Designing a minibinder for an Acidiferrobacter cation-binding protein

How can a small protein cover a helical surface where oily and charged side chains sit side by side? Burying nonpolar groups is usually favorable, but burying a charge without a partner is costly. That is the problem at this site on a cation-binding protein from Acidiferrobacter.

Target sequence: MTRPQSYGNDSALHDEHPGGPSMNTRLIDGFTRHHRTLDLAFEEARQATGDGDFVRARATFQGFRDAIERHMGAEETWLFPAYEARHGHDNALTSILRKGHRDLRGFFEEIAEALDEGDGDEGAALIDTVGQILHHHDEKEEQEFYPAVATLVDDPAPALTALES

Starting binder, 66 residues: SEEIIERLIEWYKENEPDIGAEVESAVEDIKSGNLKGLEEKIAKTKSPPAKYLIRRAAILRAKAEL

Folding the sequences together gives this model.
Amino acid sequence: MTRPQSYGNDSALHDEHPGGPSMNTRLIDGFTRHHRTLDLAFEEARQATGDGDFVRARATFQGFRDAIERHMGAEETWLFPAYEARHGHDNALTSILRKGHRDLRGFFEEIAEALDEGDGDEGAALIDTVGQILHHHDEKEEQEFYPAVATLVDDPAPALTALES
Amino acid sequence: SEEIIERLIEWYKENEPDIGAEVESAVEDIKSGNLKGLEEKIAKTKSPPAKYLIRRAAILRAKAEL
């Protein structure tokens, strides 16, 4: 593997060791912050469900669903393809993350059904269970995926714009 | 919708194997009619997802028998 000679950092003083691509910190920060926004929205739905306020629970959970669908859609439109262009369509990392998105969509549908029926015990148990799964999924993105794909995306603006509601 | 419970159980088996094994062990008690084993596992279960999934598996088994 040949590294570019134009890097200009042969000096021992440079910490950016050789040929490593720049990370797009705007992309990492934007998507990570959006996970925190989604955590707050999910928590609001959890609280409304625990209160037995199913009008508010349905509305707040739908708000969460709309927001996380924009998030997953942004990843599927702008981030997964950039990673797959480098690492192959069937690479292990985006295969796992795409499967996670399919599973989460089904799990969110089950939560919505429980809330529509006014089944607070079922809704609360599902929300807690799916919340753990969502946390696991988001942690994998933050620890592994965002740093990796941030080396592959020059202009993060389209992806970041897709997050906005 | 009953297939979502099975997918949740499979998720735990793949990603949180201690919880997944706990649920699967209780599912085997449900299938075999080992009520004493099931009651002991329910009493020892601390994990809310495991409690939930065991309860749903029991309900699904009971409905299938009707």

The target offers nonpolar F107, A125, L126 and I133 among polar and charged residues such as K99, D103, E122, T129, Q132 and H136. The binder meets them mainly with helices 1 and 4. Residues numbered 99 or higher here belong to the target, and the rest to the binder.

However believable they look, all structures and binding effects here are computed, not measured. Each trial makes one or more swaps in the working design, the best so far, and is compared with it.

1. What follows from swapping Y to I at position 52, in binder helix 4? Prediction: the variant is expected to be a much weaker binder. Y52 lies against target E122, A125 and L126 and hydrogen bonds to E122. With isoleucine, no reliable pose emerges. A short, branched side chain probably cannot cover the same surface as the ring.

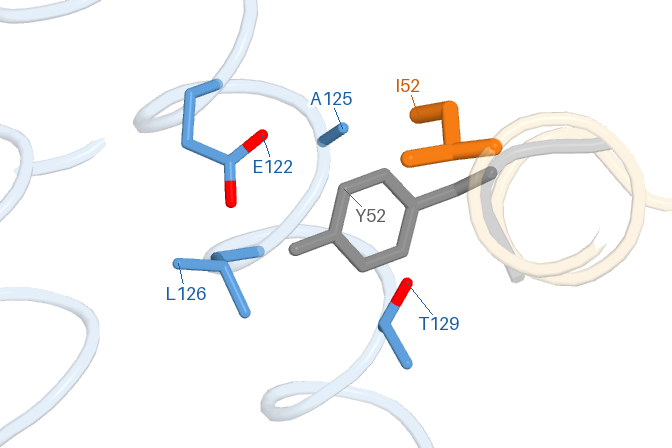
Y to I at position 52, overlaid on the earlier pose near target E122, A125, L126 and T129, with the old side chain gray, the new one orange and target residues blue. Throughout, dashed lines are the polar contacts of just the one model drawn; the text follows the consensus of the predictions, so the two can differ.

2. What about R to M at position 56, also in helix 4? Prediction: a stronger binder is expected, and this becomes the working design. The salt bridge from R56 to target E122 gives way to simple packing by methionine. Y52 loses its contacts with E122, while binder E14 gains a salt bridge to K99. Perhaps the old bridge was worth little, since R55 also pairs with E122.

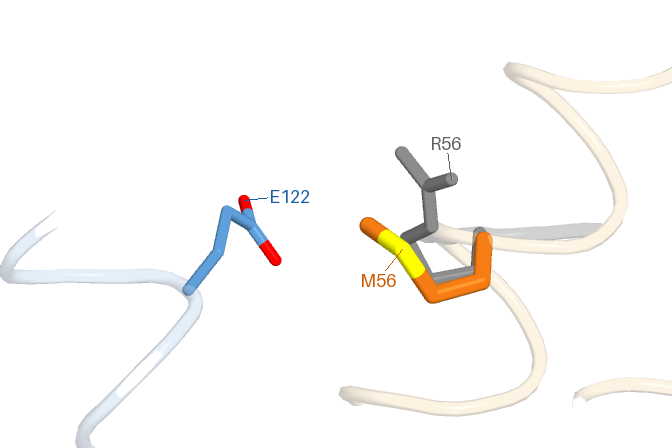
R to M at position 56, beside target E122.

3. How does Y to F at position 12, in helix 1, fare? Prediction: it is expected to make a stronger binder, and the swap is kept. Both rings rest on target T129 and I133. The hydrogen bonds Y12 makes in the starting design are already absent from the working design, so removing the hydroxyl may avoid burying an unpartnered polar group.

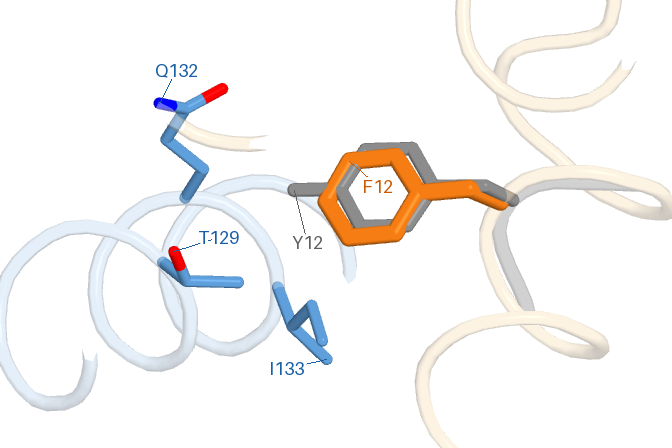
Y to F at position 12, with target T129, Q132 and I133.

4. What does P to A at position 49, in helix 4, do? Prediction: binding is expected to stay about the same, so proline remains. Either residue sits against target T129, suggesting that this contact does not require the proline ring.

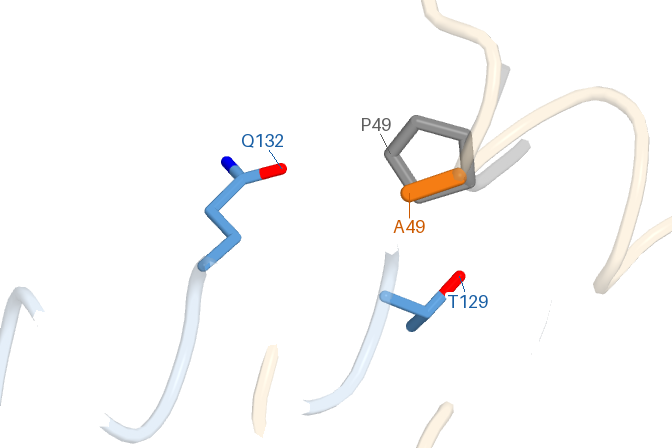
P to A at position 49, near target T129 and Q132.

5. What if E to Q at position 14, E to Q at position 16 and P to M at position 49 come together? Prediction: expect a far weaker binder. Beforehand, E14 in helix 1 pairs with target K99, E16 in the following loop grazes H136, and P49 contacts T129. The variant has no dependable pose. Lost charge or added bulk could be responsible, but the swaps cannot be separated.

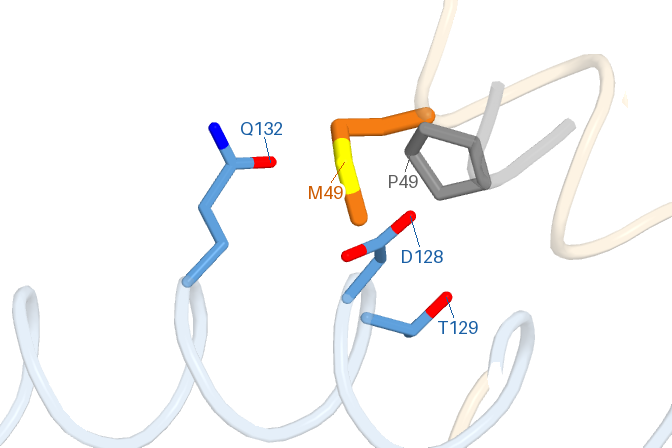
P to M at position 49, with target D128, T129 and Q132.

6. How about L to I at position 8, W to L at position 11 and P to I at position 49? Prediction: this combination is expected to be a much weaker binder. In helix 1, L8 normally meets target F107 and W11 covers I133 and H136, while P49 rests on T129. All three remain nonpolar, yet the model cannot place the binder with confidence. Shape seems to matter, though no single swap can be blamed.

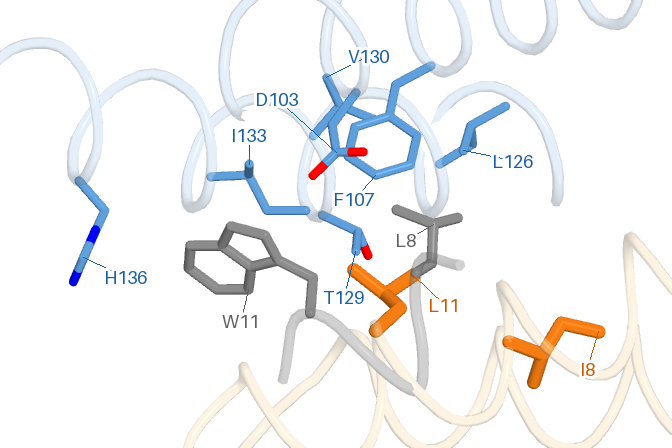
W to L at position 11 and L to I at position 8, overlaid on the earlier pose near target F107, I133 and H136.

7. What comes of P to I at position 49, R to L at position 55 and M to R at position 56? Prediction: little change in binding is expected, and the working design stands. I49 reaches target Q132 as well as T129. L55 gives up the salt bridge to E122, but R56 forms one where methionine only brushed the surface. Binder E14 loses K99, while E16 and Y52 gain hydrogen bonds to Q132 and E122. The gains and losses may cancel.

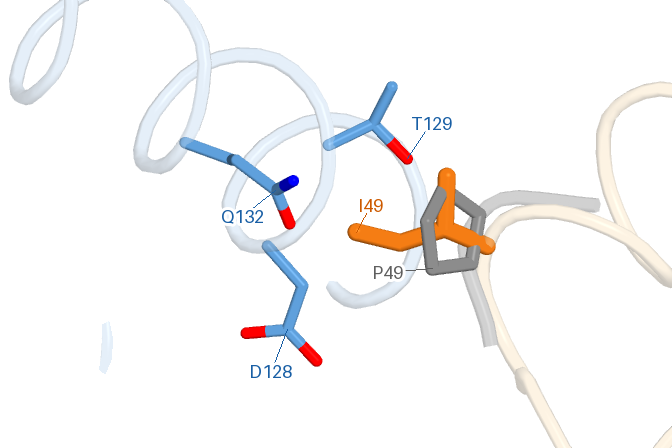
P to I at position 49, near target D128, T129 and Q132.

8. What is the effect of W to Q at position 11? Prediction: the result is expected to be a far weaker binder. Tryptophan spans target I133 and H136. Glutamine keeps I133, touches F107 and hydrogen bonds to D103, but leaves H136. Even with further hydrogen bonds from binder E16 and Y52, polar contacts apparently cannot replace the broad ring.

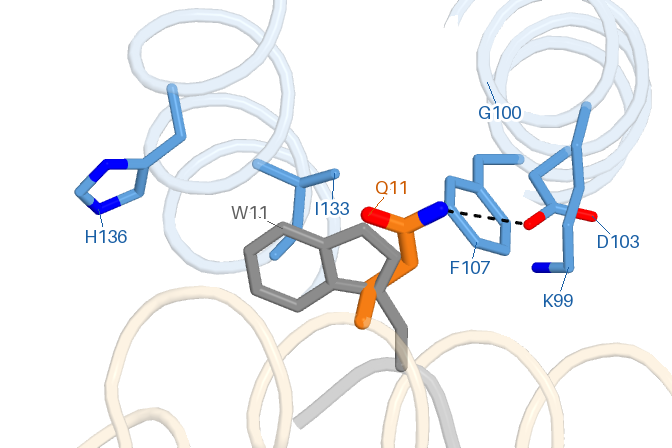
W to Q at position 11, with target D103, F107, I133 and H136.

9. And S to Y at position 1, L to H at position 8 and W to I at position 11? Prediction: a much weaker binder is expected. The contacts at stake are the backbone hydrogen bond from S1 to target E110, L8 against F107, and W11 against I133 and H136. No trustworthy pose results. Added polarity at 8 and the missing ring at 11 are both plausible causes.

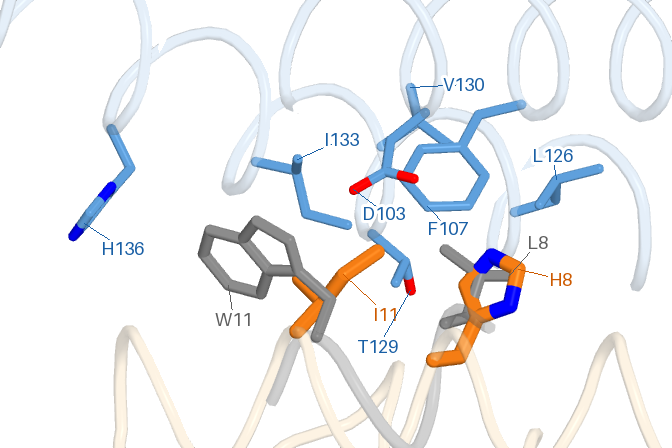
L to H at position 8 and W to I at position 11, overlaid on the earlier pose near target F107, I133 and H136.

10. What happens with K to E at position 36, in helix 3? Prediction: the variant is expected to bind far more weakly. Neither side chain makes lasting contact with the target, yet the binder shifts. I4 leaves target G106 and R7 stops packing against D103 and F107, while Y52 meets D128 and M56 meets A125. The contacts do not explain why this charge reversal moves the binder.

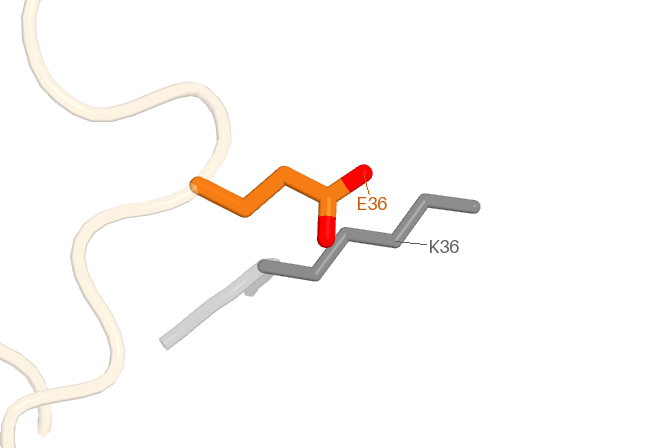
K to E at position 36, with no target residue close enough to draw.

11. How does W to L at position 11 fare alone? Prediction: by itself it is expected to give a much weaker binder. The tryptophan contacts with target I133 and H136 are replaced by no credible pose at all. This swap could therefore account for trial 6. Since glutamine also does poorly, the position probably needs a large, flat side chain.

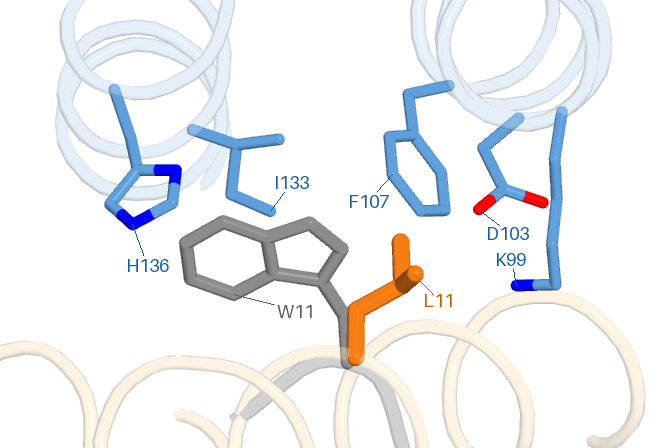
W to L at position 11, overlaid on the earlier pose near target F107, I133 and H136.

12. What about E to P at position 39, in helix 3? Prediction: here a far weaker binder is expected. E39 has no regular partner on the target, but the proline variant cannot be placed reliably. Proline lacks the backbone NH that helices use for hydrogen bonding, so it may disturb the binder's own fold.

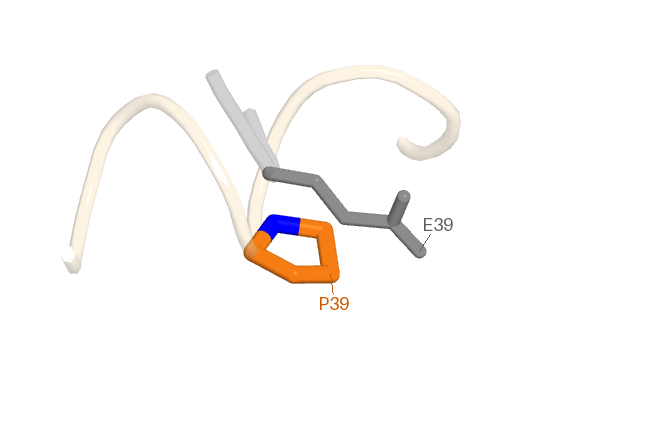
E to P at position 39, overlaid on the earlier pose, with no target residue close enough to draw.

13. What does R to T at position 7, in helix 1, bring? Prediction: the swap is expected to make a much weaker binder. R7 lies along target D103 and F107 and forms a salt bridge with D103, despite the like charge of nearby K99. Threonine keeps only F107, and the bridge from binder R55 to E122 also disappears. Arginine's reach and charge seem to outweigh any repulsion from K99.

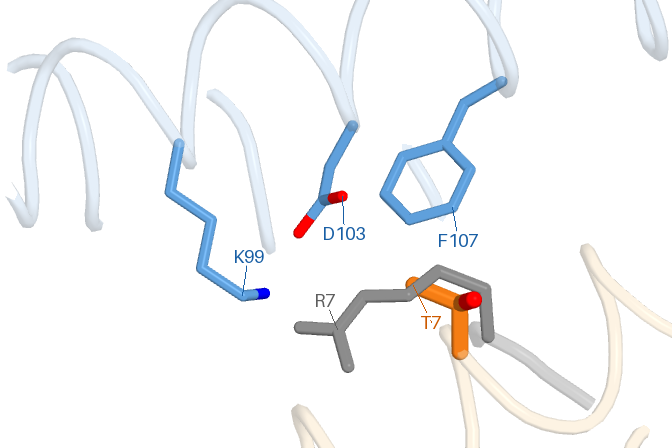
R to T at position 7, with target K99, D103 and F107.

14. And R to E at position 7? Prediction: this too is expected to be a far weaker binder. Glutamate might in principle pair with target K99, but it removes the salt bridge to D103 and brings a like charge toward that residue. No convincing pose is found. Both trials at this position point to D103 as the important partner.

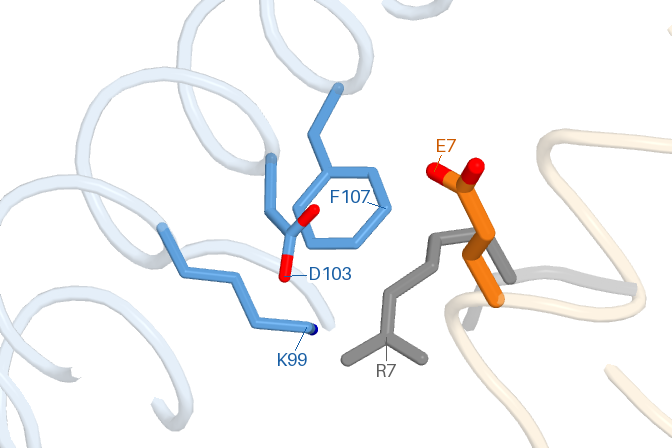
R to E at position 7, with target K99, D103 and F107.

15. What follows from I to S at position 4, W to L at position 11 and R to L at position 55? Prediction: expect a much weaker binder. I4 in helix 1 ordinarily covers target G106, F107 and E110, W11 covers I133 and H136, and R55 pairs with E122. The variant's placement is uncertain. Leucine at 11 has this effect alone, so the trial says little about the other swaps.

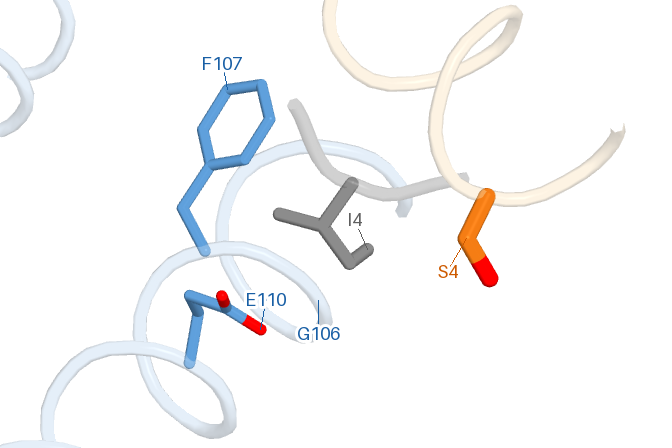
I to S at position 4, overlaid on the earlier pose near target G106, F107 and E110.

16. How does Y to H at position 52 turn out? Prediction: a far weaker binder is expected. Tyrosine sits on target A125 and L126, whereas histidine contacts D128 instead. Binder R55 also loses its salt bridge to E122, and N15 leaves H136. The smaller, more polar ring seems a poor match for this nonpolar patch.

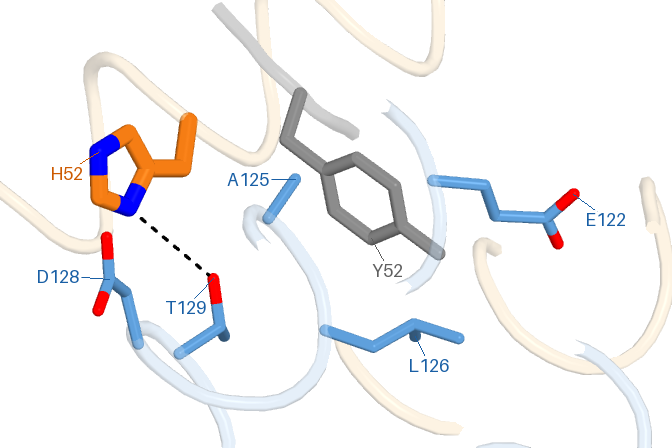
Y to H at position 52, with target A125, L126 and D128.

17. What of E to R at position 2, L to M at position 8 and P to A at position 49? Prediction: together they are expected to make a stronger binder, and all three are carried forward. M8 keeps leucine's contact with target F107 and extends to L126. A49 still rests on T129, which Y52 now also touches. Position 2 holds no steady target contact with either residue. Methionine's reach is an appealing explanation, since alanine alone changed little, but no trial isolates it.

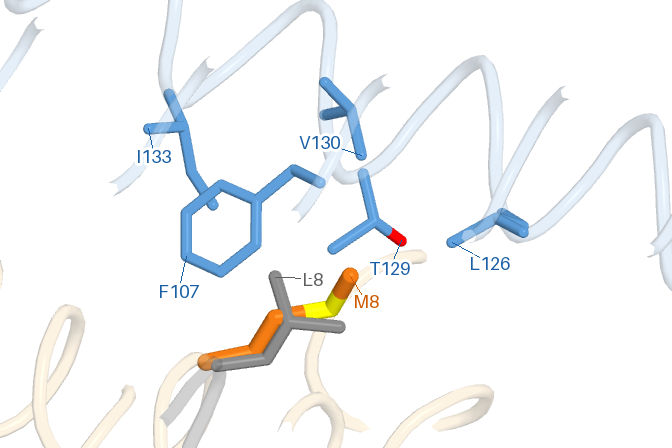
L to M at position 8, with target F107, L126 and I133.

18. What results from A to G at position 49? Prediction: the glycine variant is expected to be a much weaker binder. Alanine fits against target T129, while glycine only skims T129 and Q132, and the salt bridge from R55 to E122 is lost. Removing the methyl group probably costs packing and may loosen helix 4.

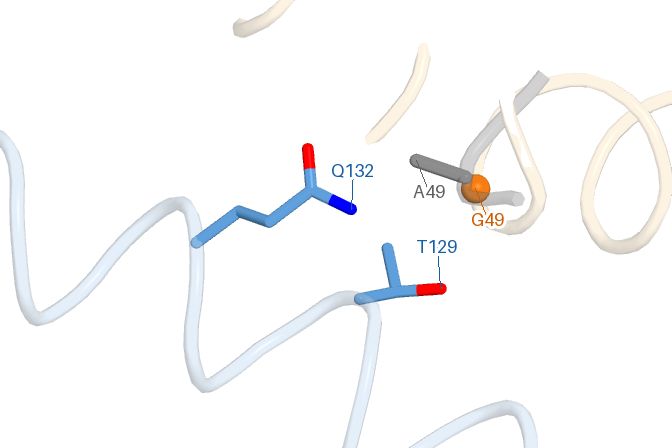
A to G at position 49, near target T129 and Q132.

19. How about Y to S at position 52? Prediction: it is expected to yield a weaker binder. Tyrosine covers target A125, L126 and T129. Serine keeps only T129 of these and hydrogen bonds to it and to D128 as the binder shifts. M8 trades L126 for T129 and I133, I4 leaves G106, and S1 loses E110. The new hydrogen bonds apparently do not make up for the ring.

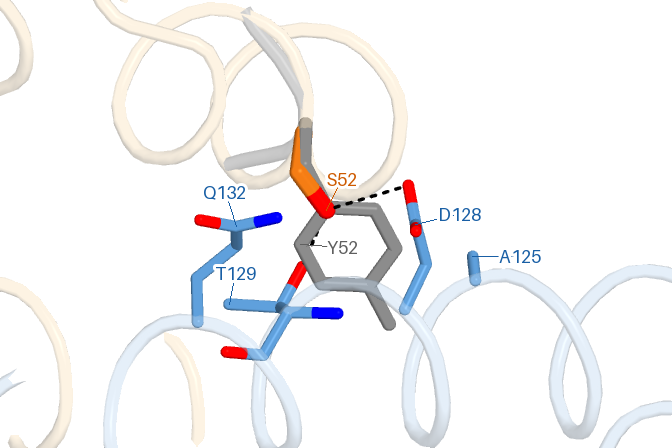
Y to S at position 52, with the old binder overlaid on the new pose near target A125, D128, T129 and Q132.

The best design overall comes from trial 17. It carries E to R at position 2, L to M at position 8, Y to F at position 12, P to A at position 49 and R to M at position 56. It is expected to be a much stronger binder than the starting design, and its interface is modelled with confidence.

Final binder: SREIIERMIEWFKENEPDIGAEVESAVEDIKSGNLKGLEEKIAKTKSPAAKYLIRMAAILRAKAEL

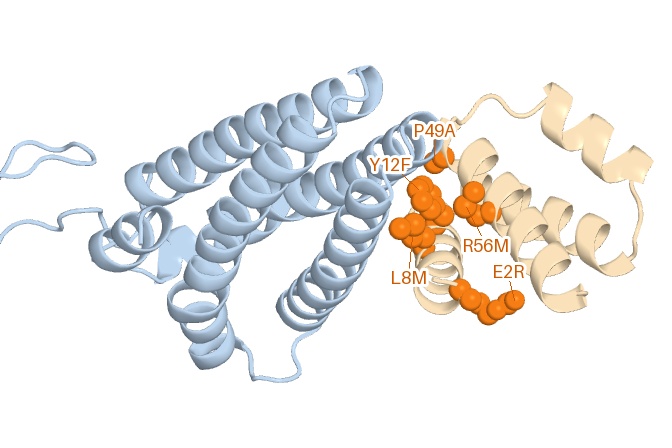
The whole final complex, with the target pale blue, the binder pale orange and side chains that differ from the start as orange spheres.

So what does this target want? The predictions favor a nonpolar face on binder helix 1, with tryptophan at 11 over target I133 and H136, and phenylalanine at 12 against T129, Q132 and I133. Methionine at 8 spans F107 and L126, and isoleucine at 4 covers G106, F107 and E110, though neither position is tested alone. On helix 4, they favor tyrosine at 52 over A125, L126 and T129, and a compact side chain such as alanine or proline at 49.

Among the charges, the predictions favor arginine at 7 to pair with target D103, and the final design keeps R55 paired with E122. With R55 present, methionine is preferred to arginine at 56. The predictions argue against smaller side chains at 11 or 52, threonine or glutamate at 7, and glycine at 49. Even away from the interface, they advise against glutamate at 36 and proline at 39.